The binder covers a broad, varied surface on a bacterial YbaK/aminoacyl-tRNA synthetase-associated domain-containing protein. A patch rich in arginine and lysine lies to one side, with exposed hydrophobic side chains and a proline-glycine loop further along. The binder, a 63-residue miniprotein, lays two helices across this surface.

Target sequence: MDSTHETTAELFTSRPAPEERLEKELLCYDLLEKYKIPYTGLDHPAAMSVEDCHNADVLLGIHICKNLFLCNRQKTDFYLLLMPGDKVFKTKQLSAQIHTARLSFASPDYMQDLLNLTPGSVTIMGLMFDPEKKVKLLIDRDVLREEFFGFHPCINTSSLKISTKDLTEKLIPALGHEPVYVDLTED

Starting binder: EEEEDEEEEEEEEEEEEQDELMEMLQRTFFRKAKEKGVSLIQALQIGERRFYKLMEEMRKARQ

The predicted pose of the binder on its target:
């Protein structure tokens, strides 16, 4: 093998073998299959350094979005923002658009408690663990301009692709979090 | 009233420092991804973990 960081798993379109997978990961596949959302997936190593190169974006043919977990100063209101992965986020711009006091980044303790996620694996799928809708979903409209939407199944060693149409028409309704749309500019 | 205003100004300065840190990390990891051919998925995962590590270090330094 010429490289130790090469992604060796093939693309899959059906649930991978359940052995050695986390329950929260398997619940992601349960949800997608329950709502008949076709997906393509890829297993890959966790990225621990820049030298741990893998080509998951290229193999899946996606432009991955980033997921930012935010809250107000009082820690009473929480937000999950989806935006293009290569667009620079500016917190003040978001706060102004949704007419709230200044937002800041919510701590990993809240991320674990509300979404069952850790830094490096933040994903829309964490909303499965928020049945009380404590976290508000925010979506930069530019996410919807891509044909495909890429995300993690709550872990940093797999990436999934679904159509953007299914994101809006099936996945988000299945999660039950009514999104608020924003228009973030980049510099 | 003045004491409360000063606390709000200090909190805003801390939040601005976090925002500047996040922006710097995003630009740094985008540049490294382009230079080394690293996927955007990989760059985002590394940047996210590093941001929270640095945030925690900054919080400890302020005590």
């Amino acid at each position: 093998m010429d490289s130790t960081h090469e992604t060796t798993a093939e693309l899959f379109t059906s649930r991978p073998a359940p052995e050695e997978r986390l329950e929260k990961e398997l619940l992601c596949y349960d949800l997608l299959e329950k709502y008949k959302i076709p997906y393509t997936g890829l297993d890959h190593p966790a990225a621990m350094s820049v030298e741990d190169c893998h080509n998951a974006d290229v193999l899946l043919g996606i432009h991955i979005c980033k997921n930012l977990f935010l809250c107000n100063r009082q820690k009473t209101d929480f937000y999950l923002l989806l935006m293009p992965g290569d667009k620079v986020f500016k917190t003040k711009q978001l706060s102004a658009q949704i007419h709230t006091a200044r937002l800041s980044f919510a701590s990993p303790d809240y991320m674990q408690d509300l979404l069952n996620l850790t830094p490096g694996s933040v994903t829309i799928m964490g909303l499965m663990f928020d049945p009380e809708k404590k976290v508000k979903l925010l979506i930069d409209r530019d996410v919807l301009r891509e044909e495909f939407f890429g995300f993690h199944p709550c872990i940093n060693t797999s990436s999934l692709k679904i159509s953007t149409k299914d994101l809006t028409e099936k996945l988000i309704p299945a999660l039950g979090h009514e999104p608020v749309y924003v228009d973030l500019t980049e510099d | 009233e003045e004491e409360e205003d000063e606390e709000e100004e200090e909190e805003e300065e801390e939040e601005e420092e976090q925002d500047e840190l996040m922006e710097m990390l995003q630009r740094t990891f985008f540049r490294k991804a382009k230079e080394k051919g690293v996927s955007l998925i990989q760059a985002l995962q590394i940047g996210e973990r590093r941001f929270y590590k640095l945030m925690e270090e900054m919080r400890k330094a302020r005590q």

Every structure and every effect on binding here comes from prediction, with nothing measured. Each mutant is built on the best design so far and compared with it. Swapped residues always belong to the binder, and the partners they touch belong to the target.

What does Glu15Met + Glu23Lys + Glu48Lys do to binding? Glu15 forms salt bridges with Arg73 and Arg102, Glu23 rests on Val88, and Glu48 hydrogen-bonds to the backbone of the target's Pro119–Val122 loop.

Result: Predicted binding is severely impaired, and no reliable pose emerges. Lys23 may be repelled by the target's nearby Lys90, and Lys48 cannot accept hydrogen bonds as glutamate does.

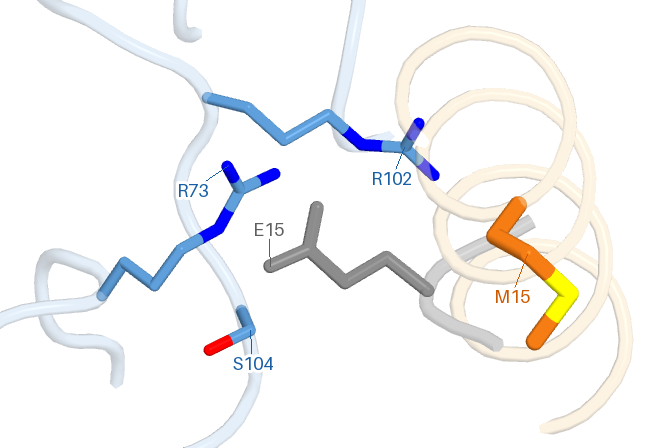
Glu15Met overlaid on the earlier pose near Arg73, Arg102 and Ser104, with the old side chain gray, the new one orange and target residues blue. Only one of the repeated predictions is pictured each time, with dashes for its possible hydrogen bonds; the description keeps to bonds found in a majority of the models.

Is Glu12Pro + Glu15Arg + Ser39Ala likely to raise affinity, lower it or leave it alone? Glu12 grazes Arg73 and Arg102, Glu15 pairs with both, and Ser39 hydrogen-bonds to Asp57.

Result: Predicted affinity falls steeply, leaving the binder's position uncertain. Arg15 would bring positive charge to an already positive patch, and Ala39 has no hydroxyl to offer.

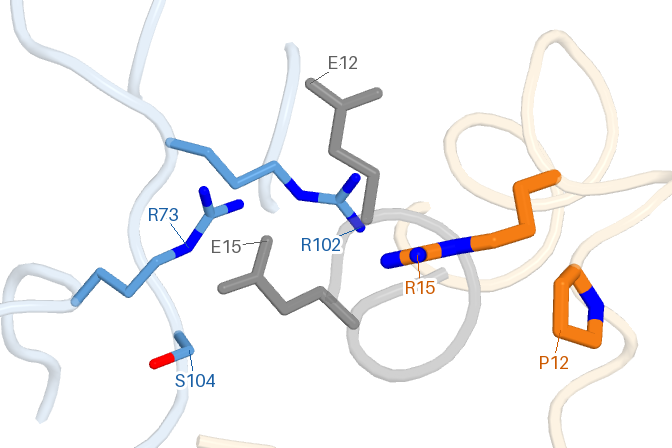
Glu15Arg and Glu12Pro on the earlier pose, beside Arg73, Arg102 and Ser104.

Does Glu16Trp + Gln26Phe + Glu48Ile improve binding? Glu16 pairs with Lys92, Gln26 hydrogen-bonds to Lys66 and the Phe89 backbone, and Glu48 holds the loop at Gly120.

Result: No, modelled binding is far worse, with no convincing complex. Hydrophobic side chains replace polar ones throughout, plausibly leaving target groups without partners.

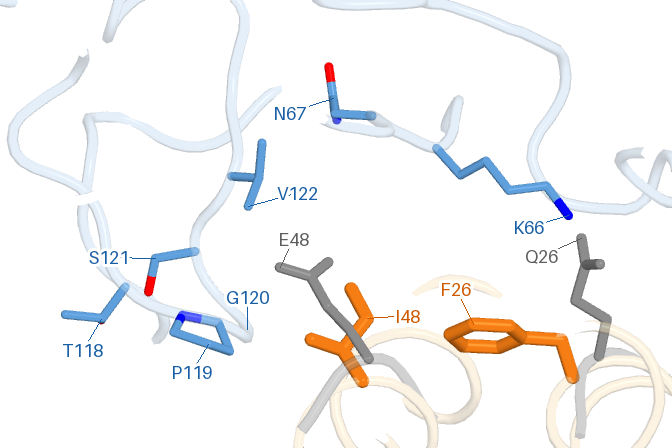
Glu48Ile and Gln26Phe on the earlier pose, with Lys66 and Thr118–Val122.

Good or bad for binding: Glu15Ser + Phe30Tyr + Tyr52Asn? Glu15 bridges the target's arginines, Phe30 lies against Gly85 and Asp86, and Tyr52 covers Pro108, Met111 and Pro119.

Result: Very bad in the prediction, which cannot place the binder with confidence. Small, polar asparagine seems a poor cover for that hydrophobic patch, though the other swaps may contribute.

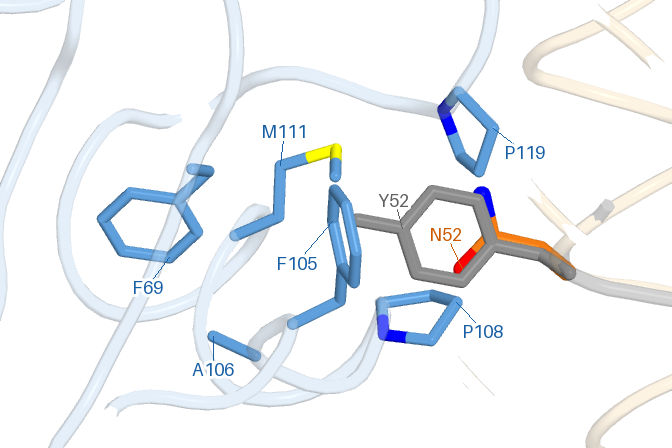
Tyr52Asn near Pro108, Met111 and Pro119.

Would you expect Glu11His + Leu44Tyr + Tyr52Glu to destabilise the complex? Glu11 pairs with Arg73, Leu44 sits against Lys66 and Gly85, and Tyr52 fills the hydrophobic patch.

Result: Yes, strong destabilisation is predicted, and no pose is trustworthy. Glu52 would put a charge against proline and methionine, while Tyr44 may be too bulky.

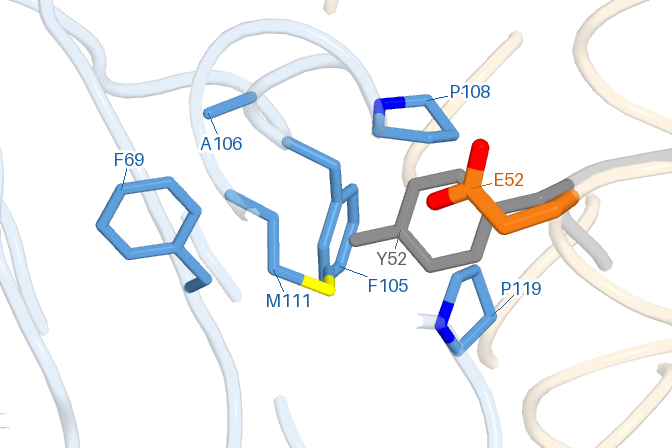
Tyr52Glu beside Phe105, Pro108, Met111 and Pro119.

Is Glu15Thr + Glu16Asp + Ile41Leu predicted to bind more strongly? Glu15 pairs with Arg73 and Arg102, Glu16 with Lys92, and Ile41 nestles against Ala56, Asp57 and Ile64.

Result: Yes, it is predicted to bind more strongly and becomes the best design so far. Thr15 touches Thr91, Arg102 and Ser104, and Leu41 reaches His152. Asp16 and the binder's Glu12 now pair with Arg102, suggesting that neighbouring acids can cover for a lost charge at position 15.

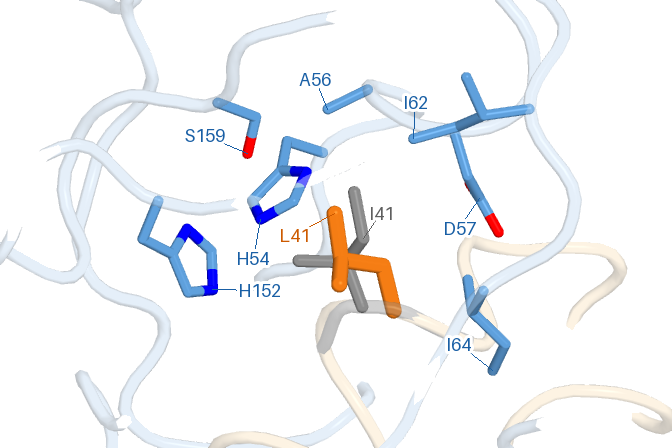
Ile41Leu among Ala56, Asp57, Ile64 and His152.

How does Asp16Glu + Lys36His + Leu41Met affect binding? Asp16 pairs with Arg102, Lys36 leans on Glu51, and Leu41 contacts Asp57, Ile64 and His152.

Result: It impairs predicted binding. Glu16 keeps the salt bridge, but His36 hardly reaches the target. Met41 extends toward Ile62 and Gly150 and gives up the backbone hydrogen bond to Asp57, so either of these latter swaps could be responsible.

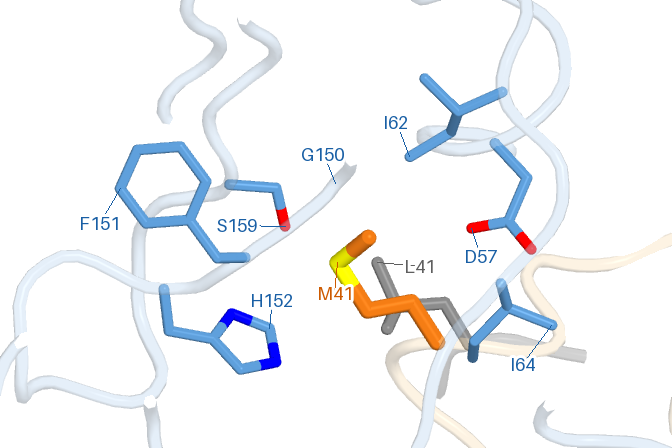
Leu41Met with Asp57, Ile62, Ile64, Gly150 and His152.

Which way does Met22His + Leu40Ile + Arg59Glu move affinity? Met22 rests on Phe105, Leu40 touches Ile64 and bonds to Asp57 through its backbone, and Arg59 skims Phe105 and Ser107.

Result: Predicted affinity drops. His22 adds contact with Leu68, Ile40 keeps leucine's partners, and Glu59 has no lasting contact. Some packing disappears elsewhere, including the binder's Phe30 against the target's Ile64, but no clear cause stands out.

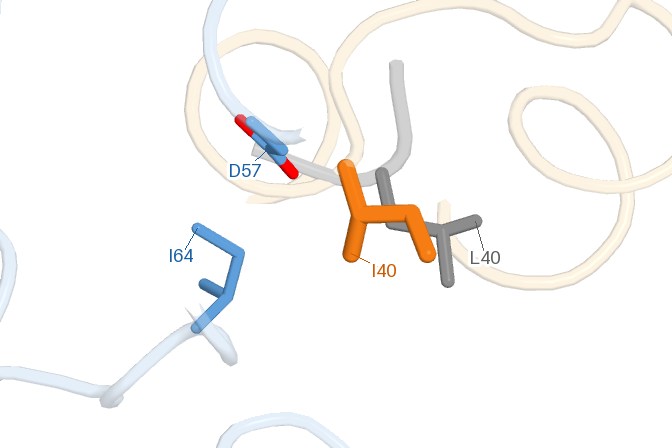
Leu40Ile next to Asp57 and Ile64.

Does Gln26Lys + Ser39Val + Glu48Leu help the binder hold on? Gln26 hydrogen-bonds to Lys66, Ser39 to Asp57, and Glu48 to the backbone of Gly120 and Val122.

Result: No, predicted binding is much worse and the pose is unresolved. Valine and leucine cannot make those side-chain hydrogen bonds, and Lys26 would face another lysine.

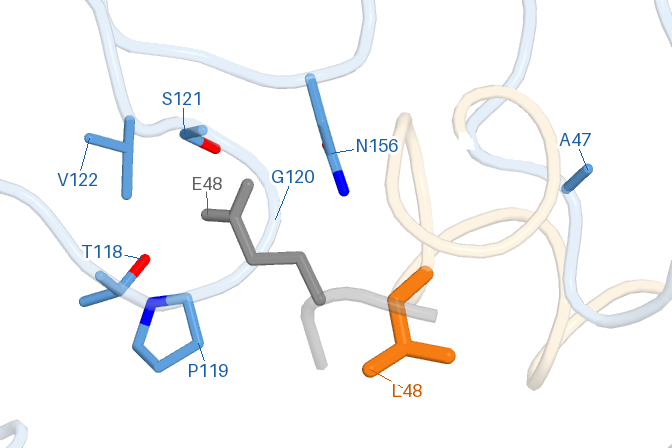
Glu48Leu on the earlier pose, against Thr118–Val122.

Is Glu11Arg + Gln26Leu + Leu41Ile good or bad for binding? Glu11 pairs with Arg73, Gln26 bonds to Lys66, and Leu41 sits by Asp57, Ile64 and His152.

Result: Neither, in the prediction, so the best design so far stays. Arg11 lies against Arg73 despite their like charges, Leu26 packs against Lys66, and Ile41 touches Asp57, Ile62 and Ile64. The polar contacts at 11 and 26 appear dispensable.

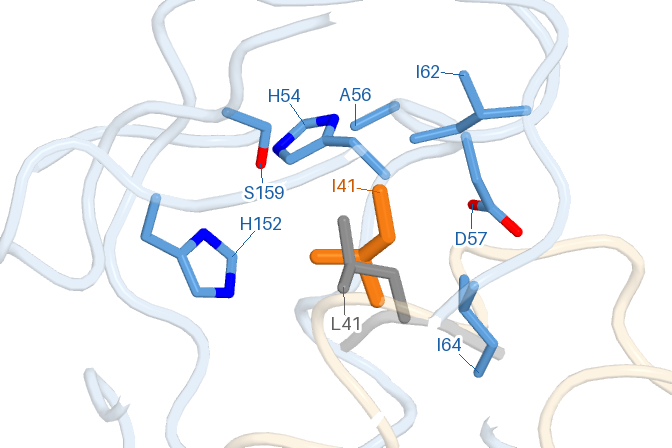
Leu41Ile near Asp57, Ile62, Ile64 and His152.

Should Glu12Arg + Glu23Gln + Arg59Lys destabilise the complex? Glu12 pairs with Arg102, Glu23 touches Val88 and pairs with Lys90, and Arg59 is at the fringe near Phe105.

Result: Yes, the modelled complex is less stable. Neither Arg12 nor Lys59 holds a contact, while Gln23 trades its salt bridge for a hydrogen bond to the Phe89 backbone. Less negative charge facing the basic patch is a likely explanation.

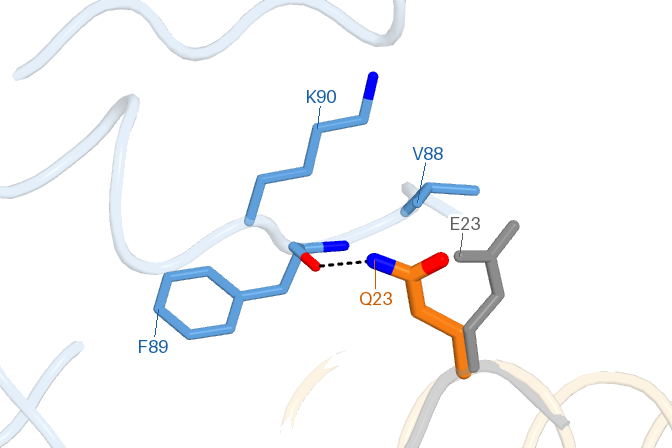
Glu23Gln alongside Val88, Phe89 and Lys90.

Is Thr15Glu + Ala43Pro + Gln45Asp predicted to bind more tightly? Thr15 touches Thr91, Arg102 and Ser104, and Ala43 has no regular partner. Gln45 hydrogen-bonds to His152 and the backbone of Gly120 and Asn156.

Result: Yes, predicted binding is stronger, making this the best design so far. The restored Glu15 pairs with Arg73, Pro43 meets Cys53, and Asp45 keeps the His152 bond while resting on Gly120. Proline often suits a helix's first turn and may steady the second helix, though no swap can be credited alone.

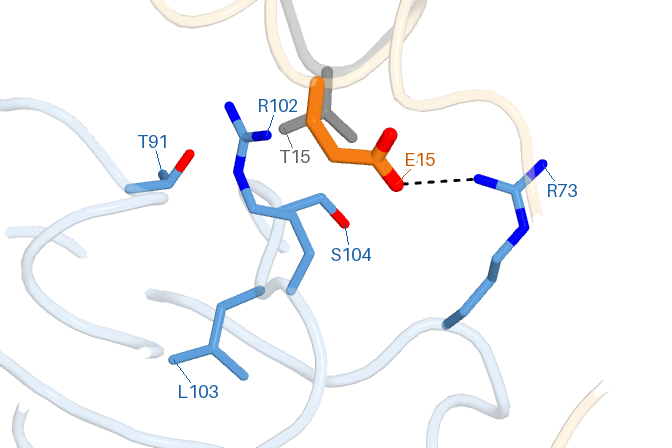
Thr15Glu with Arg73, Thr91, Arg102 and Ser104.

What happens to binding with Glu1Ser + Met22His + Gln26Glu? Glu1 makes no steady contact, Met22 lies on Phe105, and Gln26 bonds to Lys66.

Result: Predicted binding is essentially unchanged, and the swaps are not kept. Ser1 stays free, His22 touches Phe89 and Phe105, and Glu26 forms a salt bridge with Lys66. Losses elsewhere, such as the pairing of the binder's Glu12 with Arg102, may offset the gains.

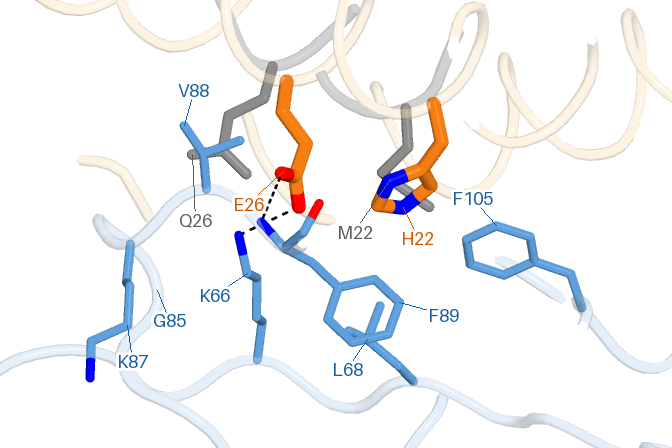
Gln26Glu and Met22His near Lys66, Phe89 and Phe105.

Would Gln42Asn + Ile46Tyr + Phe51Tyr raise, lower or preserve affinity? Gln42 hydrogen-bonds to His44 and the backbone of Pro45 and His54. Ile46 touches Ala47 and Ser49, and Phe51 meets Phe105.

Result: Predicted affinity is greatly reduced, with no dependable pose. Asparagine may be too short to reach glutamine's partners, and the tyrosines may crowd their sites.

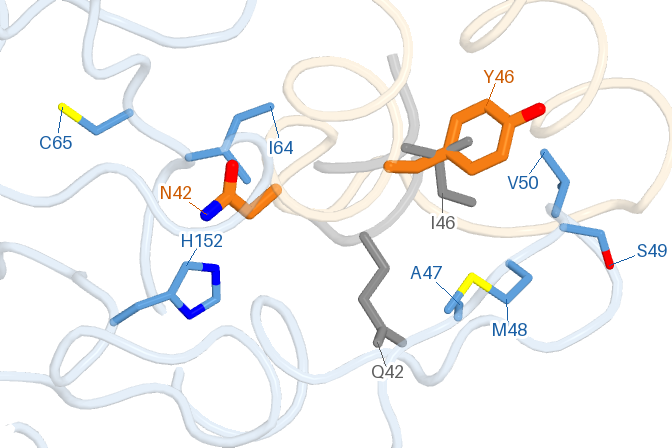
Gln42Asn and Ile46Tyr on the earlier pose, near Ala47–Val50.

Does Glu14Asp + Ala33Trp + Tyr52Met improve binding? Glu14 has no regular partner, Ala33 brushes Val50, and Tyr52 spans Pro108, Met111 and Pro119.

Result: No, computed binding is far worse and the binder finds no convincing position. Methionine is hydrophobic but lacks a flat ring to stack against prolines. Trp33 could also be too large.

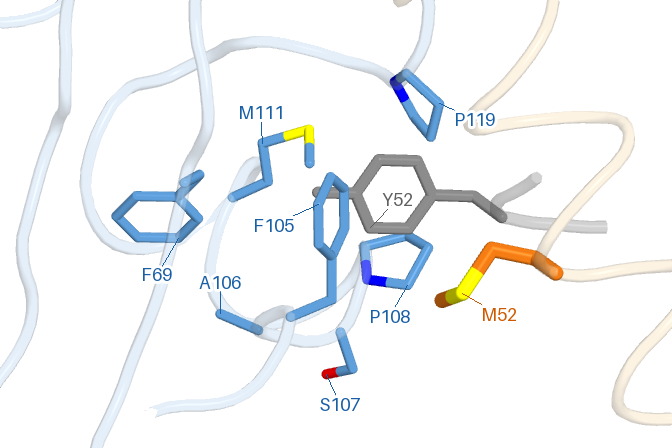
Tyr52Met facing Pro108, Met111 and Pro119.

Good or bad: Glu7Asp + Phe29Arg + Glu48Gly? Glu7 has no steady partner, Phe29 lies on Val50, and Glu48 bonds to the backbone of Gly120, Ser121 and Val122.

Result: Very bad for predicted binding, and the pose shifts. Asp7 remains free and Arg29 still touches Val50, but Gly48 only grazes the loop. The missing hydrogen bonds are the likeliest cause, and glycine may also weaken the helix.

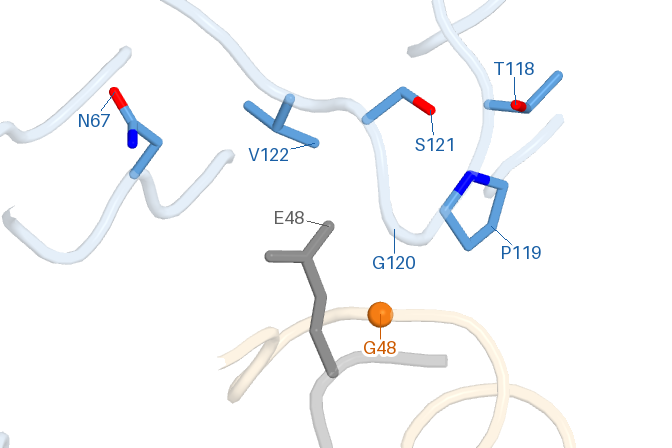
Glu48Gly beside Asn67 and Thr118–Val122.

Would you expect Asp16Glu + Leu41Ala + Gln42Met to loosen the complex? Asp16 pairs with Arg102, Leu41 contacts Asp57 and Ile64, and Gln42 bonds to His44, Pro45 and His54.

Result: Yes, the predicted complex is much less stable. Glu16 switches to Lys92, Ala41 meets the same partners with less bulk, and Met42 touches Ala47, Cys53 and His54 without hydrogen bonding. This site probably needs both hydrophobic filling and a polar anchor.

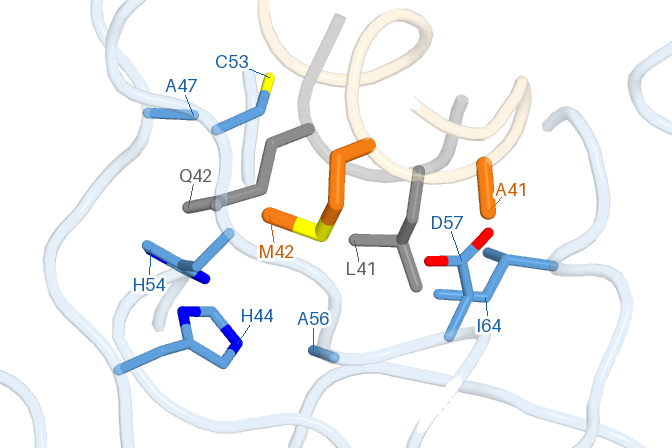
Gln42Met and Leu41Ala with His44, Cys53, His54, Asp57 and Ile64.

Is Pro43Thr + Glu48Leu + Arg59Leu predicted to bind more strongly? Pro43 sits on Cys53, Glu48 grips the Pro119–Val122 loop, and Arg59 skims Ser107.

Result: No, predicted binding is far weaker. Thr43 and Leu48 make only glancing contact, and Leu59 makes none that lasts. Leucine's inability to bond with the loop backbone is a likely factor.

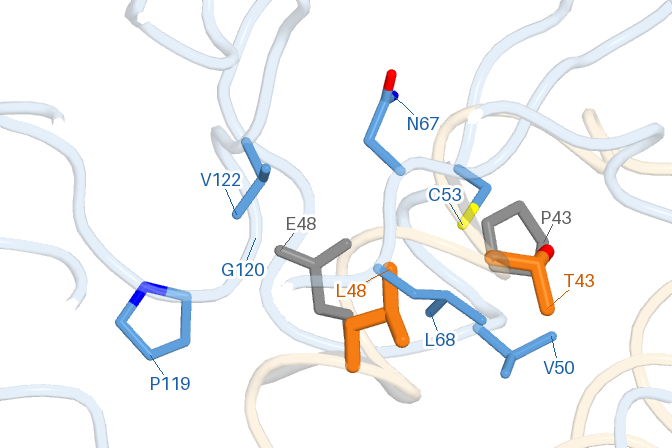
Glu48Leu and Pro43Thr near Cys53, Asn67, Pro119 and Gly120.

The best design overall comes from the Thr15Glu + Ala43Pro + Gln45Asp mutant and differs from the start by Glu16Asp + Ile41Leu + Ala43Pro + Gln45Asp. It is predicted to bind far better than the starting design, with a confidently modelled interface.

Final binder: EEEEDEEEEEEEEEEDEQDELMEMLQRTFFRKAKEKGVSLLQPLDIGERRFYKLMEEMRKARQ

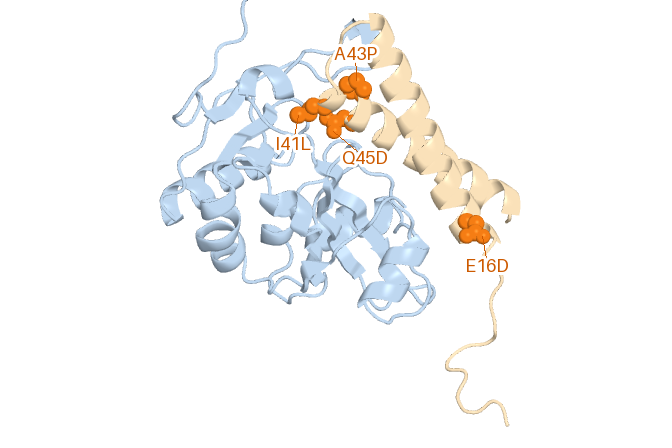
The final complex, with the target pale blue, the binder pale orange and side chains that differ from the start as orange spheres.

So what does this target want? On the binder's second helix, the predictions favor Glu48 bonding to the target's Gly120–Val122 backbone, Tyr52 covering its proline-methionine patch, and Gln42 reaching His44 and nearby backbone. Every mutant that changed one of these fared far worse, although always with other swaps alongside. They also favor a branched hydrophobic residue at 41 against Ile64, with Pro43 and Asp45 nearby.

On and just before the first helix, they favor acids at 12, 15, 16, 19 and 23, facing the target's Arg73, Arg102 and Lys90. Individual salt bridges can be traded, and positions 11 and 26 tolerate some variety. They argue against positive charge at 12, 15 or 23, losing the ring at 52, and swapping out the hydrogen-bonding side chains at 39, 42 and 48.